# Mutations in a minibinder against a DUF4357 domain-containing protein

The target was a DUF4357 domain-containing protein.

Target sequence: MTIGRTISIYLPDANPQGVKICEFFDSIVKAVSIPRAKLDAGLKRSELEQPGLYFLIGEKDEVGKPKVYVGESEILTVRLSDHHKKKDFWNQAICFVSEKNNLNKAHIKYLENHACEQAKLVNKCTLENSNTPTKSSLTDQDRDFVLRFFDELKIIMATLGYPIFEQTKRSKRHTYFCKSKNANAIGEYTEEGFVVNKGSKSNMEETTSLQPSIRAFRANLLEKGIVKEEDGVYVYQEDFTFSSPSMSASVVLGRAANGWMLWKDKDGKTLDELVRQKGISNG

Starting binder sequence: SPEEHRFDGKTPEELIKELEKLFREFGEQYEEFIENMRIRLKWLREALGSKKKAFRVVFSMKEAARMFRQQVQNFLNALRYILNALEKAL

A model of the two together, with the target as the first chain:
């Protein structure tokens, strides 16, 4: 059935906020995670003197999506030094290399294109790349190799706190509704948070005492086009994942709201009753 | 901060309307909180046969109380800002 995987993390400087070397026991994929403030230490790592794929990661925006630039280089140290001088948005670099030093230019160009495509598909980050790189042509064997490499690096990315390639698993059969005044929203509770579905209607009116952070979040959804004003309500133009049921309900309703009590199934049962109070199967 | 000056420039009549809206909205939030806590008491009574289930209900009640505490603080902040603006307008 499910086979466990082991990732080891080595801290060259014994500093949890420093450079991290990440690898599997049973894979050739190795990652070097480098805080920008520790770039000098990171650039001394011999692992970076080979071809690889890298991610430059900036702060999360107002709706929780990090800025990400995807690149490849035959010599990662030279490329990172250049980005340090020329790009301001990033504070973290994560580089992926092969323990066997068997990635070539065609491999890393394919990986770069594939990573950009997957990042766009999953839509959990904002790509800083101006264009999607051209996909290189590979033999079947080389394509399979790089795709397996990518599958492994996704796991390390998520483990390091950047699950930008992780599709939300939607095996749930329960749909939840949040309805109040002009709001009429539809959503799903997932392991990554609460998803408000495209087409959901959110109140435009806000309570006088609404938290400034929620008021700002709602304004940012409008600014980014995630919602649009239509006939006196805000309408979701895409599915959007909130960090919690209460965050989603508060944003949808324009007021402080306990989403565990306000999201209800078709029979009127609350999310809290169905998910948290039902039992221990997974709390 | 932008929140401290959000009500600046309004007339006394406009500020009185803001207070009325604030009080009505908080009253609704209070009623919702109390009703949700009553529901949780019902669940707690049903869960007394299982220490683990009872603790989960109690945890949810503490969580709701923390959320309501924040709502009260937000209400008091808005009240203070409107009253300060009213002093300036008078």
């Amino acid at each position: 059935m499910t086979i466990g995987r082991t990732i080891s993390i080595y801290l060259p400087d014994a500093n949890p906020q420093g450079v991290k070397i990440c690898e599997f026991f049973d894979s050739i994929v190795k990652a070097v995670s480098i805080p920008r403030a520790k770039l000098d230490a990171g650039l001394k790592r011999s692992e970076l003197e080979q071809p690889g794929l890298y991610f430059l990661i900036g702060e999360k925006d107002e709706v929780g999506k990090p800025k990400v630039y995807v690149g490849e280089s035959e010599i990662l140290t030279v490329r990172l030094s250049d980005h340090h001088k020329k790009k301001d948005f990033w504070n973290q670099a994560i580089c992926f290399v092969s323990e066997k030093n068997n990635l070539n230019k065609a491999h890393i160009k394919y990986l770069e294109n594939h990573a950009c495509e997957q990042a766009k598909l999953v839509n959990k980050c904002t790509l800083e790349n101006s264009n999607t790189p051209t996909k290189s042509s590979l033999t079947d064997q080389d394509r399979d190799f790089v795709l397996r490499f990518f599958d492994e690096l996704k796991i390390i990315m998520a483990t390091l706190g950047y699950p930008i390639f992780e599709q939300t698993k939607r095996s749930k059969r329960h749909t939840y509704f949040c309805k109040s005044k002009n709001a009429n929203a539809i959503g799903e509770y997932t392991e990554e948070g609460f998803v408000v579905n495209k087409g959901s209607k959110s109140n435009m009116e806000e309570t006088t005492s609404l938290q400034p952070s929620i008021r700002a979040f709602r304004a940012n959804l409008l600014e980014k086009g995630i919602v649009k004003e239509e006939d006196g309500v805000y309408v979701y133009q895409e599915d959007f994942t909130f960090s919690s049921p209460s965050m989603s309900a508060s944003v949808v309703l324009g007021r402080a709201a306990n989403g565990w009590m306000l999201w209800k199934d078709k029979d009127g049962k609350t999310l809290d009753e169905l998910v948290r109070q039902k039992g221990i199967s997974n709390g | 901060s932008p929140e401290e000056h959000r009500f600046d420039g309004k007339t006394p009549e406009e500020l009185i309307k803001e207070l009325e809206k604030l009080f009505r909205e908080f009253g609704e939030q209070y009623e919702e909180f109390i009703e949700n806590m009553r529901i949780r008491l019902k669940w707690l009574r049903e869960a007394l046969g299982s220490k683990k289930k009872a603790f989960r209900v109690v945890f949810s009640m503490k969580e709701a109380a923390r959320m309501f505490r924040q709502q009260v603080q937000n209400f008091l902040n808005a009240l203070r800002y409107i009253l300060n603006a009213l002093e300036k307008a008078l």

All structures and binding effects described here were computed, and none was measured.

(1) Lys21Met replaced a lysine in binder helix 2 that hydrogen-bonded to the backbone of target Glu206. The variant was predicted to perform far worse than the parent sequence. It could not be placed reliably on the target. Methionine lacks both the charge and the hydrogen-bonding group of lysine, and either may have mattered.

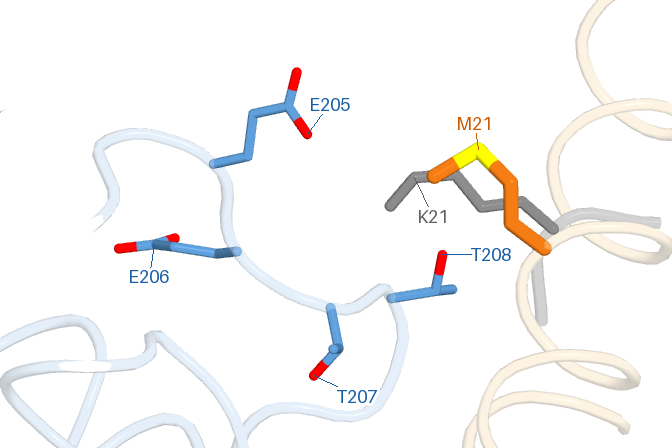
Lys21Met, with the old side chain in gray, the new one in orange and target residues Glu205 to Thr208 in blue. In every panel, a dashed line is a polar contact in that particular model; the description keeps to bonds found in a majority of the models.

(2) Ala64Leu enlarged a helix 3 residue that only grazed target Asn258. The modelled interaction suffered severely. No dependable binding geometry emerged, but there may have been too little room for leucine.

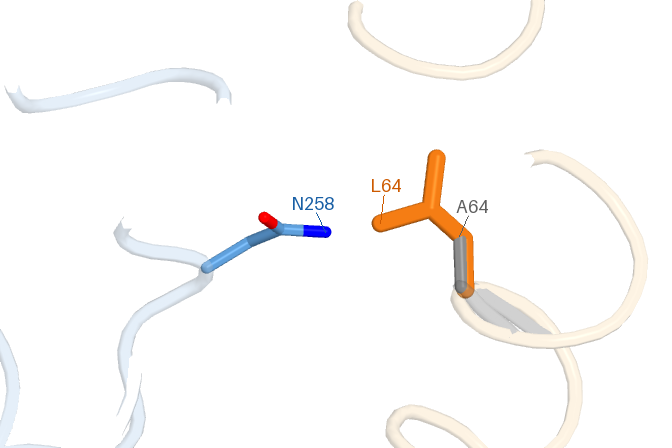
Ala64Leu overlaid on the parent pose, with target Asn258.

(3) Leu22Phe altered a helix 2 residue that rested against target Thr208. The prediction was a large impairment. The binder's placement became uncertain, possibly because the rigid aromatic ring fitted poorly against this target loop.

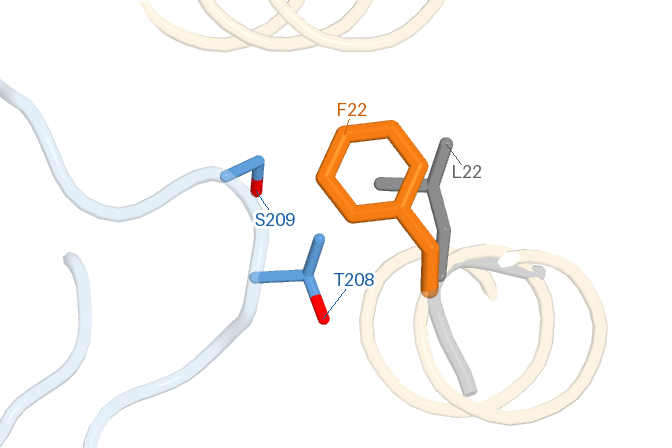
Leu22Phe overlaid on the parent pose, with target Thr208 and Ser209.

(4) Phe7Leu shrank a helix 1 residue that also lay against target Thr208. With it installed, the design was expected to be an inferior binder. The new contacts could not be established, although leucine may have filled the space less completely than phenylalanine.

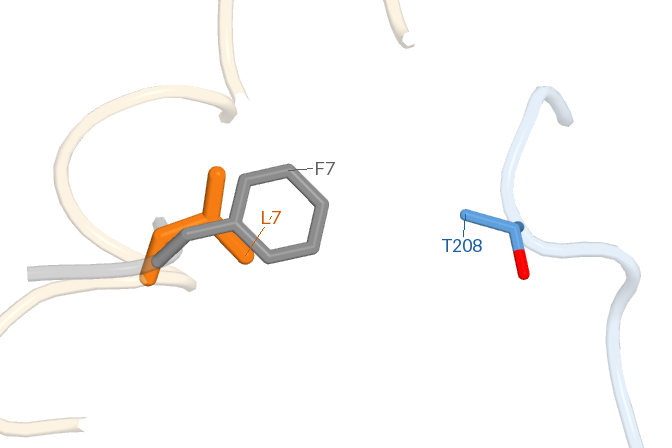
Phe7Leu beside target Thr208.

(5) Lys53Gln neutralized a helix 3 residue that had no consistent contact with the target. The variant was predicted to perform far better than the parent sequence and took its place. Gln53 only brushed target Gln277, too little to explain so large a gain. Removing the positive charge may have helped indirectly.

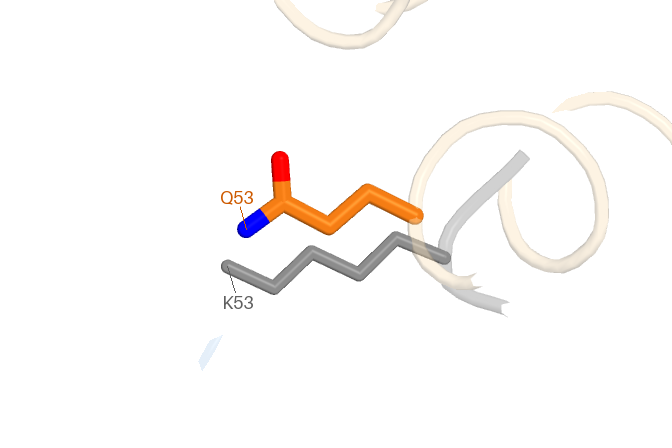
Lys53Gln, with no target residue close enough to be drawn.

(6) Glu25Gln removed the charge from a helix 2 residue that touched target Thr207, hydrogen-bonded to the backbone and side chain of Thr208, and lay near the similarly charged Glu205. The computed interaction suffered greatly, and the complex had no well-defined arrangement. Any relief of repulsion was evidently outweighed, perhaps because an amide at the full reach of glutamate suited the loop poorly.

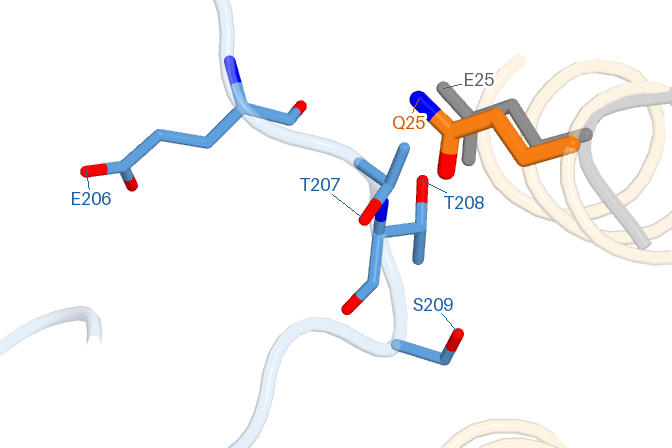
Glu25Gln overlaid on the parent pose, with target residues Glu206 to Ser209.

(7) Arg6Ile replaced a helix 1 arginine that hydrogen-bonded to the backbone of target Thr208 and lay against target Arg215 despite their like charges. A large impairment was predicted. Ile6 scarcely reached Arg215, and binder Glu3 lost its salt bridge to that residue, while binder Arg56 gained contact with target Gln277. The long, polar arginine probably helped hold helix 1 against the target.

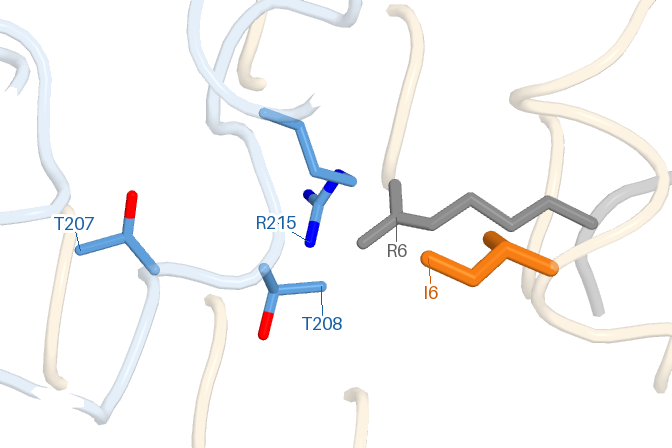
Arg6Ile with target Thr207, Thr208 and Arg215.

(8) Glu46Lys reversed the charge of a helix 2 residue with no persistent target contact. With this mutation, the design was expected to be a superior binder, and it became the parent sequence. Binder Lys46 and Gln53 both met target Ile280, and binder Arg56 formed a backbone hydrogen bond with target Gln277, although binder Arg40 lost its salt bridge to target Asp272. Closer engagement of the target's C-terminal loop, partly through the hydrocarbon stem of lysine, may explain the gain.

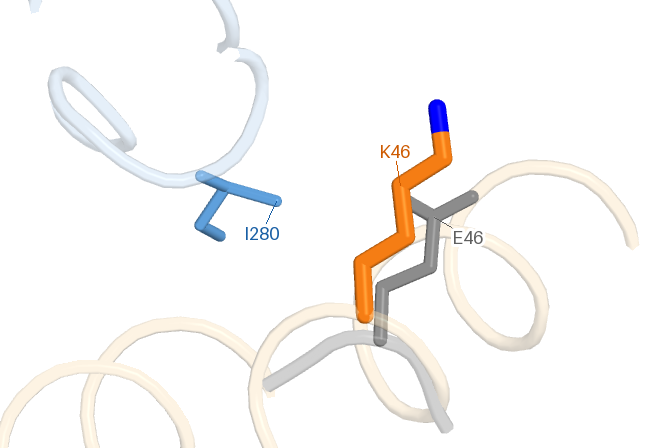
Glu46Lys beside target Ile280.

(9) Glu18Ile and Arg40Tyr were made together in helix 2, where Glu18 lightly touched target Thr208 and Arg40 leaned on target Met261. The variant was predicted to outperform the parent sequence, and both mutations were carried forward. Ile18 remained peripheral, whereas Tyr40 kept the Met261 contact and hydrogen-bonded to target Asp272. Binder Ser60 gained hydrogen bonds to target Asp272, Arg276 and Gln277, while binder Lys21 lost one to Thr208. Tyrosine plausibly suited the site by offering a ring to methionine and a hydroxyl to aspartate, but neither mutation was tested alone.

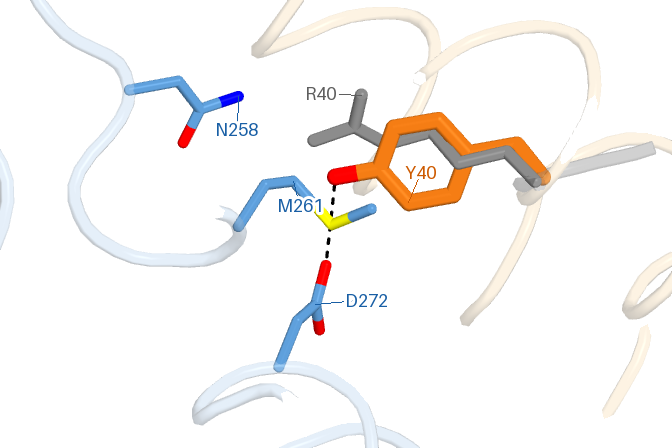
Arg40Tyr with target Asn258, Met261 and Asp272.

(10) Glu25Asn and Glu63Asp shortened, respectively, the helix 2 residue bonded to target Thr208 and a helix 3 residue that formed a salt bridge with target Arg276. The modelled interaction was essentially unaffected, and the parent sequence was retained. Asp63 preserved the salt bridge. Asn25 still touched target Thr207 but made no hydrogen bonds to Thr208, and binder Lys21 lost its bond to the target Glu206 backbone. Those bonds thus appeared dispensable here, perhaps offset by a new backbone hydrogen bond between binder Val57 and target Gln277.

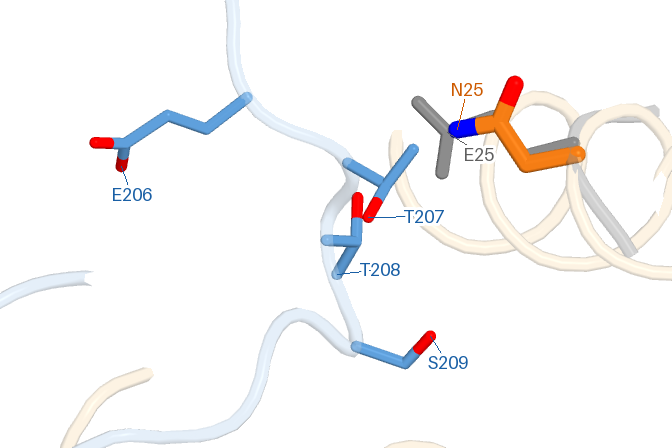
Glu25Asn with target residues Glu206 to Ser209.

(11) Arg6Leu and Leu22Glu changed two binder residues that met target Thr208, the first by a hydrogen bond to its backbone and the second by packing. The predicted result was a severe impairment. Leu6 made no lasting target contact, while Glu22 touched Thr208 and hydrogen-bonded to it. Binder Glu3 lost its salt bridge to target Arg215, and binder Glu25 lost a bond to Thr208. New polar links from binder Glu28, Val57 and Gln71 to target Lys181, Gln277 and Ala256, respectively, did not compensate. The resemblance to Arg6Ile suggested that losing arginine contributed, though Glu22 may also have been costly.

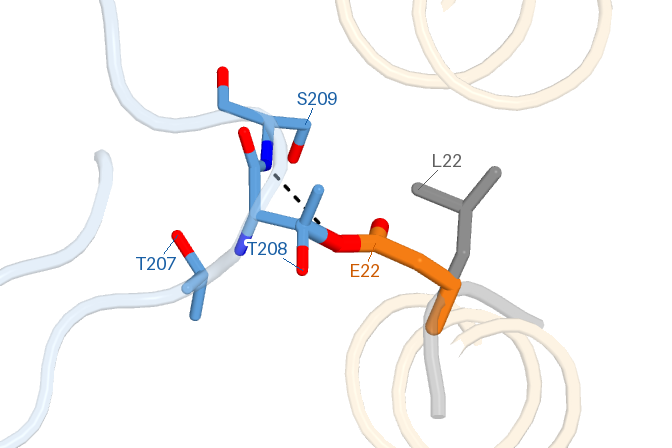
Leu22Glu with target Thr207, Thr208 and Ser209.

(12) Glu25Arg reversed the charge of the binder residue that contacted target Thr207 and hydrogen-bonded to Thr208. With arginine installed, the design was expected to be a weaker binder. Arg25 kept the Thr207 contact, and both it and binder Lys21 formed salt bridges with target Glu205. However, Arg25 made no bonds to Thr208 and approached the positive target Lys181, while Lys21 let go of the target Glu206 backbone. Because variant 10 tolerated similar hydrogen-bond losses, added bulk or repulsion was a plausible cause.

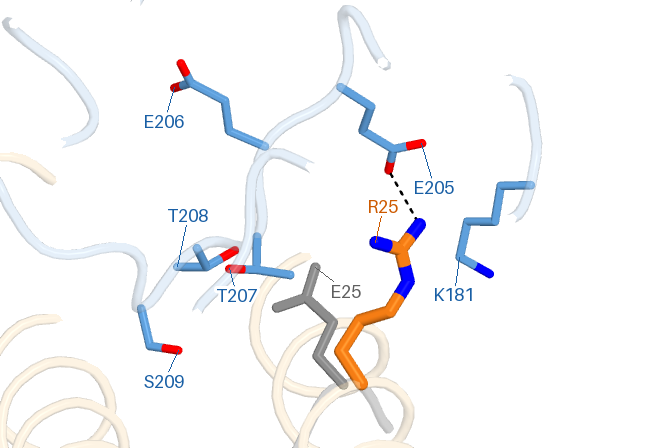
Glu25Arg with target Lys181 and residues Glu205 to Ser209.

(13) Trp43Glu replaced a helix 2 tryptophan nestled among target Met261, Asp272, Glu273, Gln277 and Ile280. The variant was predicted to perform worse than the parent sequence. Glu43 gave up that packing and sat near the negative Glu273, and binder Tyr40 lost its bond to Asp272, although binder Arg56 and Val57 gained contacts with Gln277. This partly acidic surface probably favored a broad, neutral ring over another carboxylate.

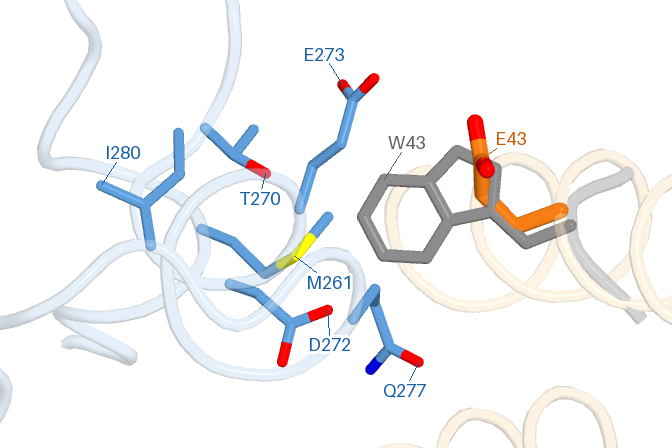
Trp43Glu with target Met261, Asp272, Glu273, Gln277 and Ile280.

(14) Glu25Asn was paired with Ser60Lys. In the parent sequence, Glu25 bonded to target Thr208, and Ser60 in helix 3 bonded to target Asp272, Arg276 and Gln277. The computed interaction suffered heavily, leaving no trustworthy model of the contacts. Glu25Asn had been tolerated alongside Glu63Asp, so a long, positive lysine near Arg276 was the likelier cause, although it was not tested separately.

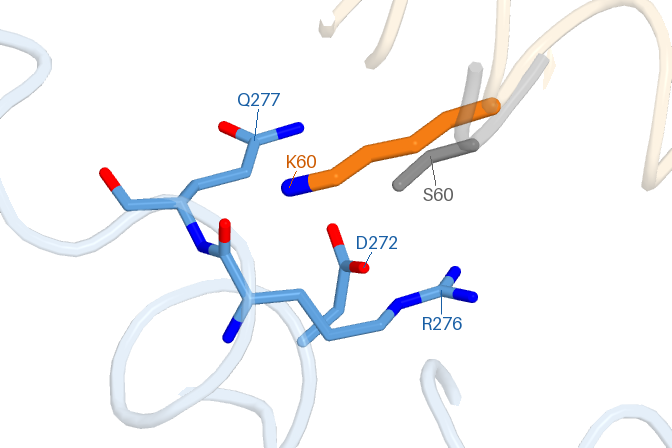
Ser60Lys with target Asp272, Arg276 and Gln277.

The best design was variant 9, which carried Glu18Ile, Arg40Tyr, Glu46Lys and Lys53Gln. It was predicted to bind far better than the starting design, and its interface was modelled with confidence.

Final binder sequence: SPEEHRFDGKTPEELIKILEKLFREFGEQYEEFIENMRIYLKWLRKALGSKKQAFRVVFSMKEAARMFRQQVQNFLNALRYILNALEKAL

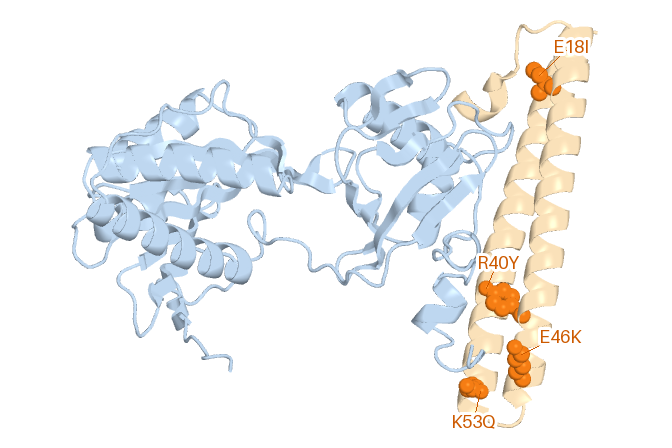
The final complex, with the target in pale blue, the binder in pale orange and side chains that differ from the start as orange spheres.

Overall, the predictions favored a binder that held two main regions of the target. At the Thr208 loop and nearby Arg215, they favored the original binder residues: aromatic Phe7 and aliphatic Leu22 for packing, and long, basic Arg6 and Lys21 reaching the target backbone. Nonpolar replacements at 6 or 21, a smaller residue at 7 and a ring at 22 were disfavored. Glutamate was preferred to glutamine or arginine at 25, while asparagine was tolerated in one pairing.

Around target Met261 and the stretch from Asp272 to Ile280, the predictions favored a large aromatic residue at binder position 43, lysine at 46, neutral glutamine at 53 and tyrosine at 40, the last tested only with Ile18. They also supported an acid at 63 facing target Arg276, a small polar residue at 60 and a small residue at 64. The changes to avoid in this region were negative charge at 43, added bulk at 64 and, probably, a long basic side chain at 60.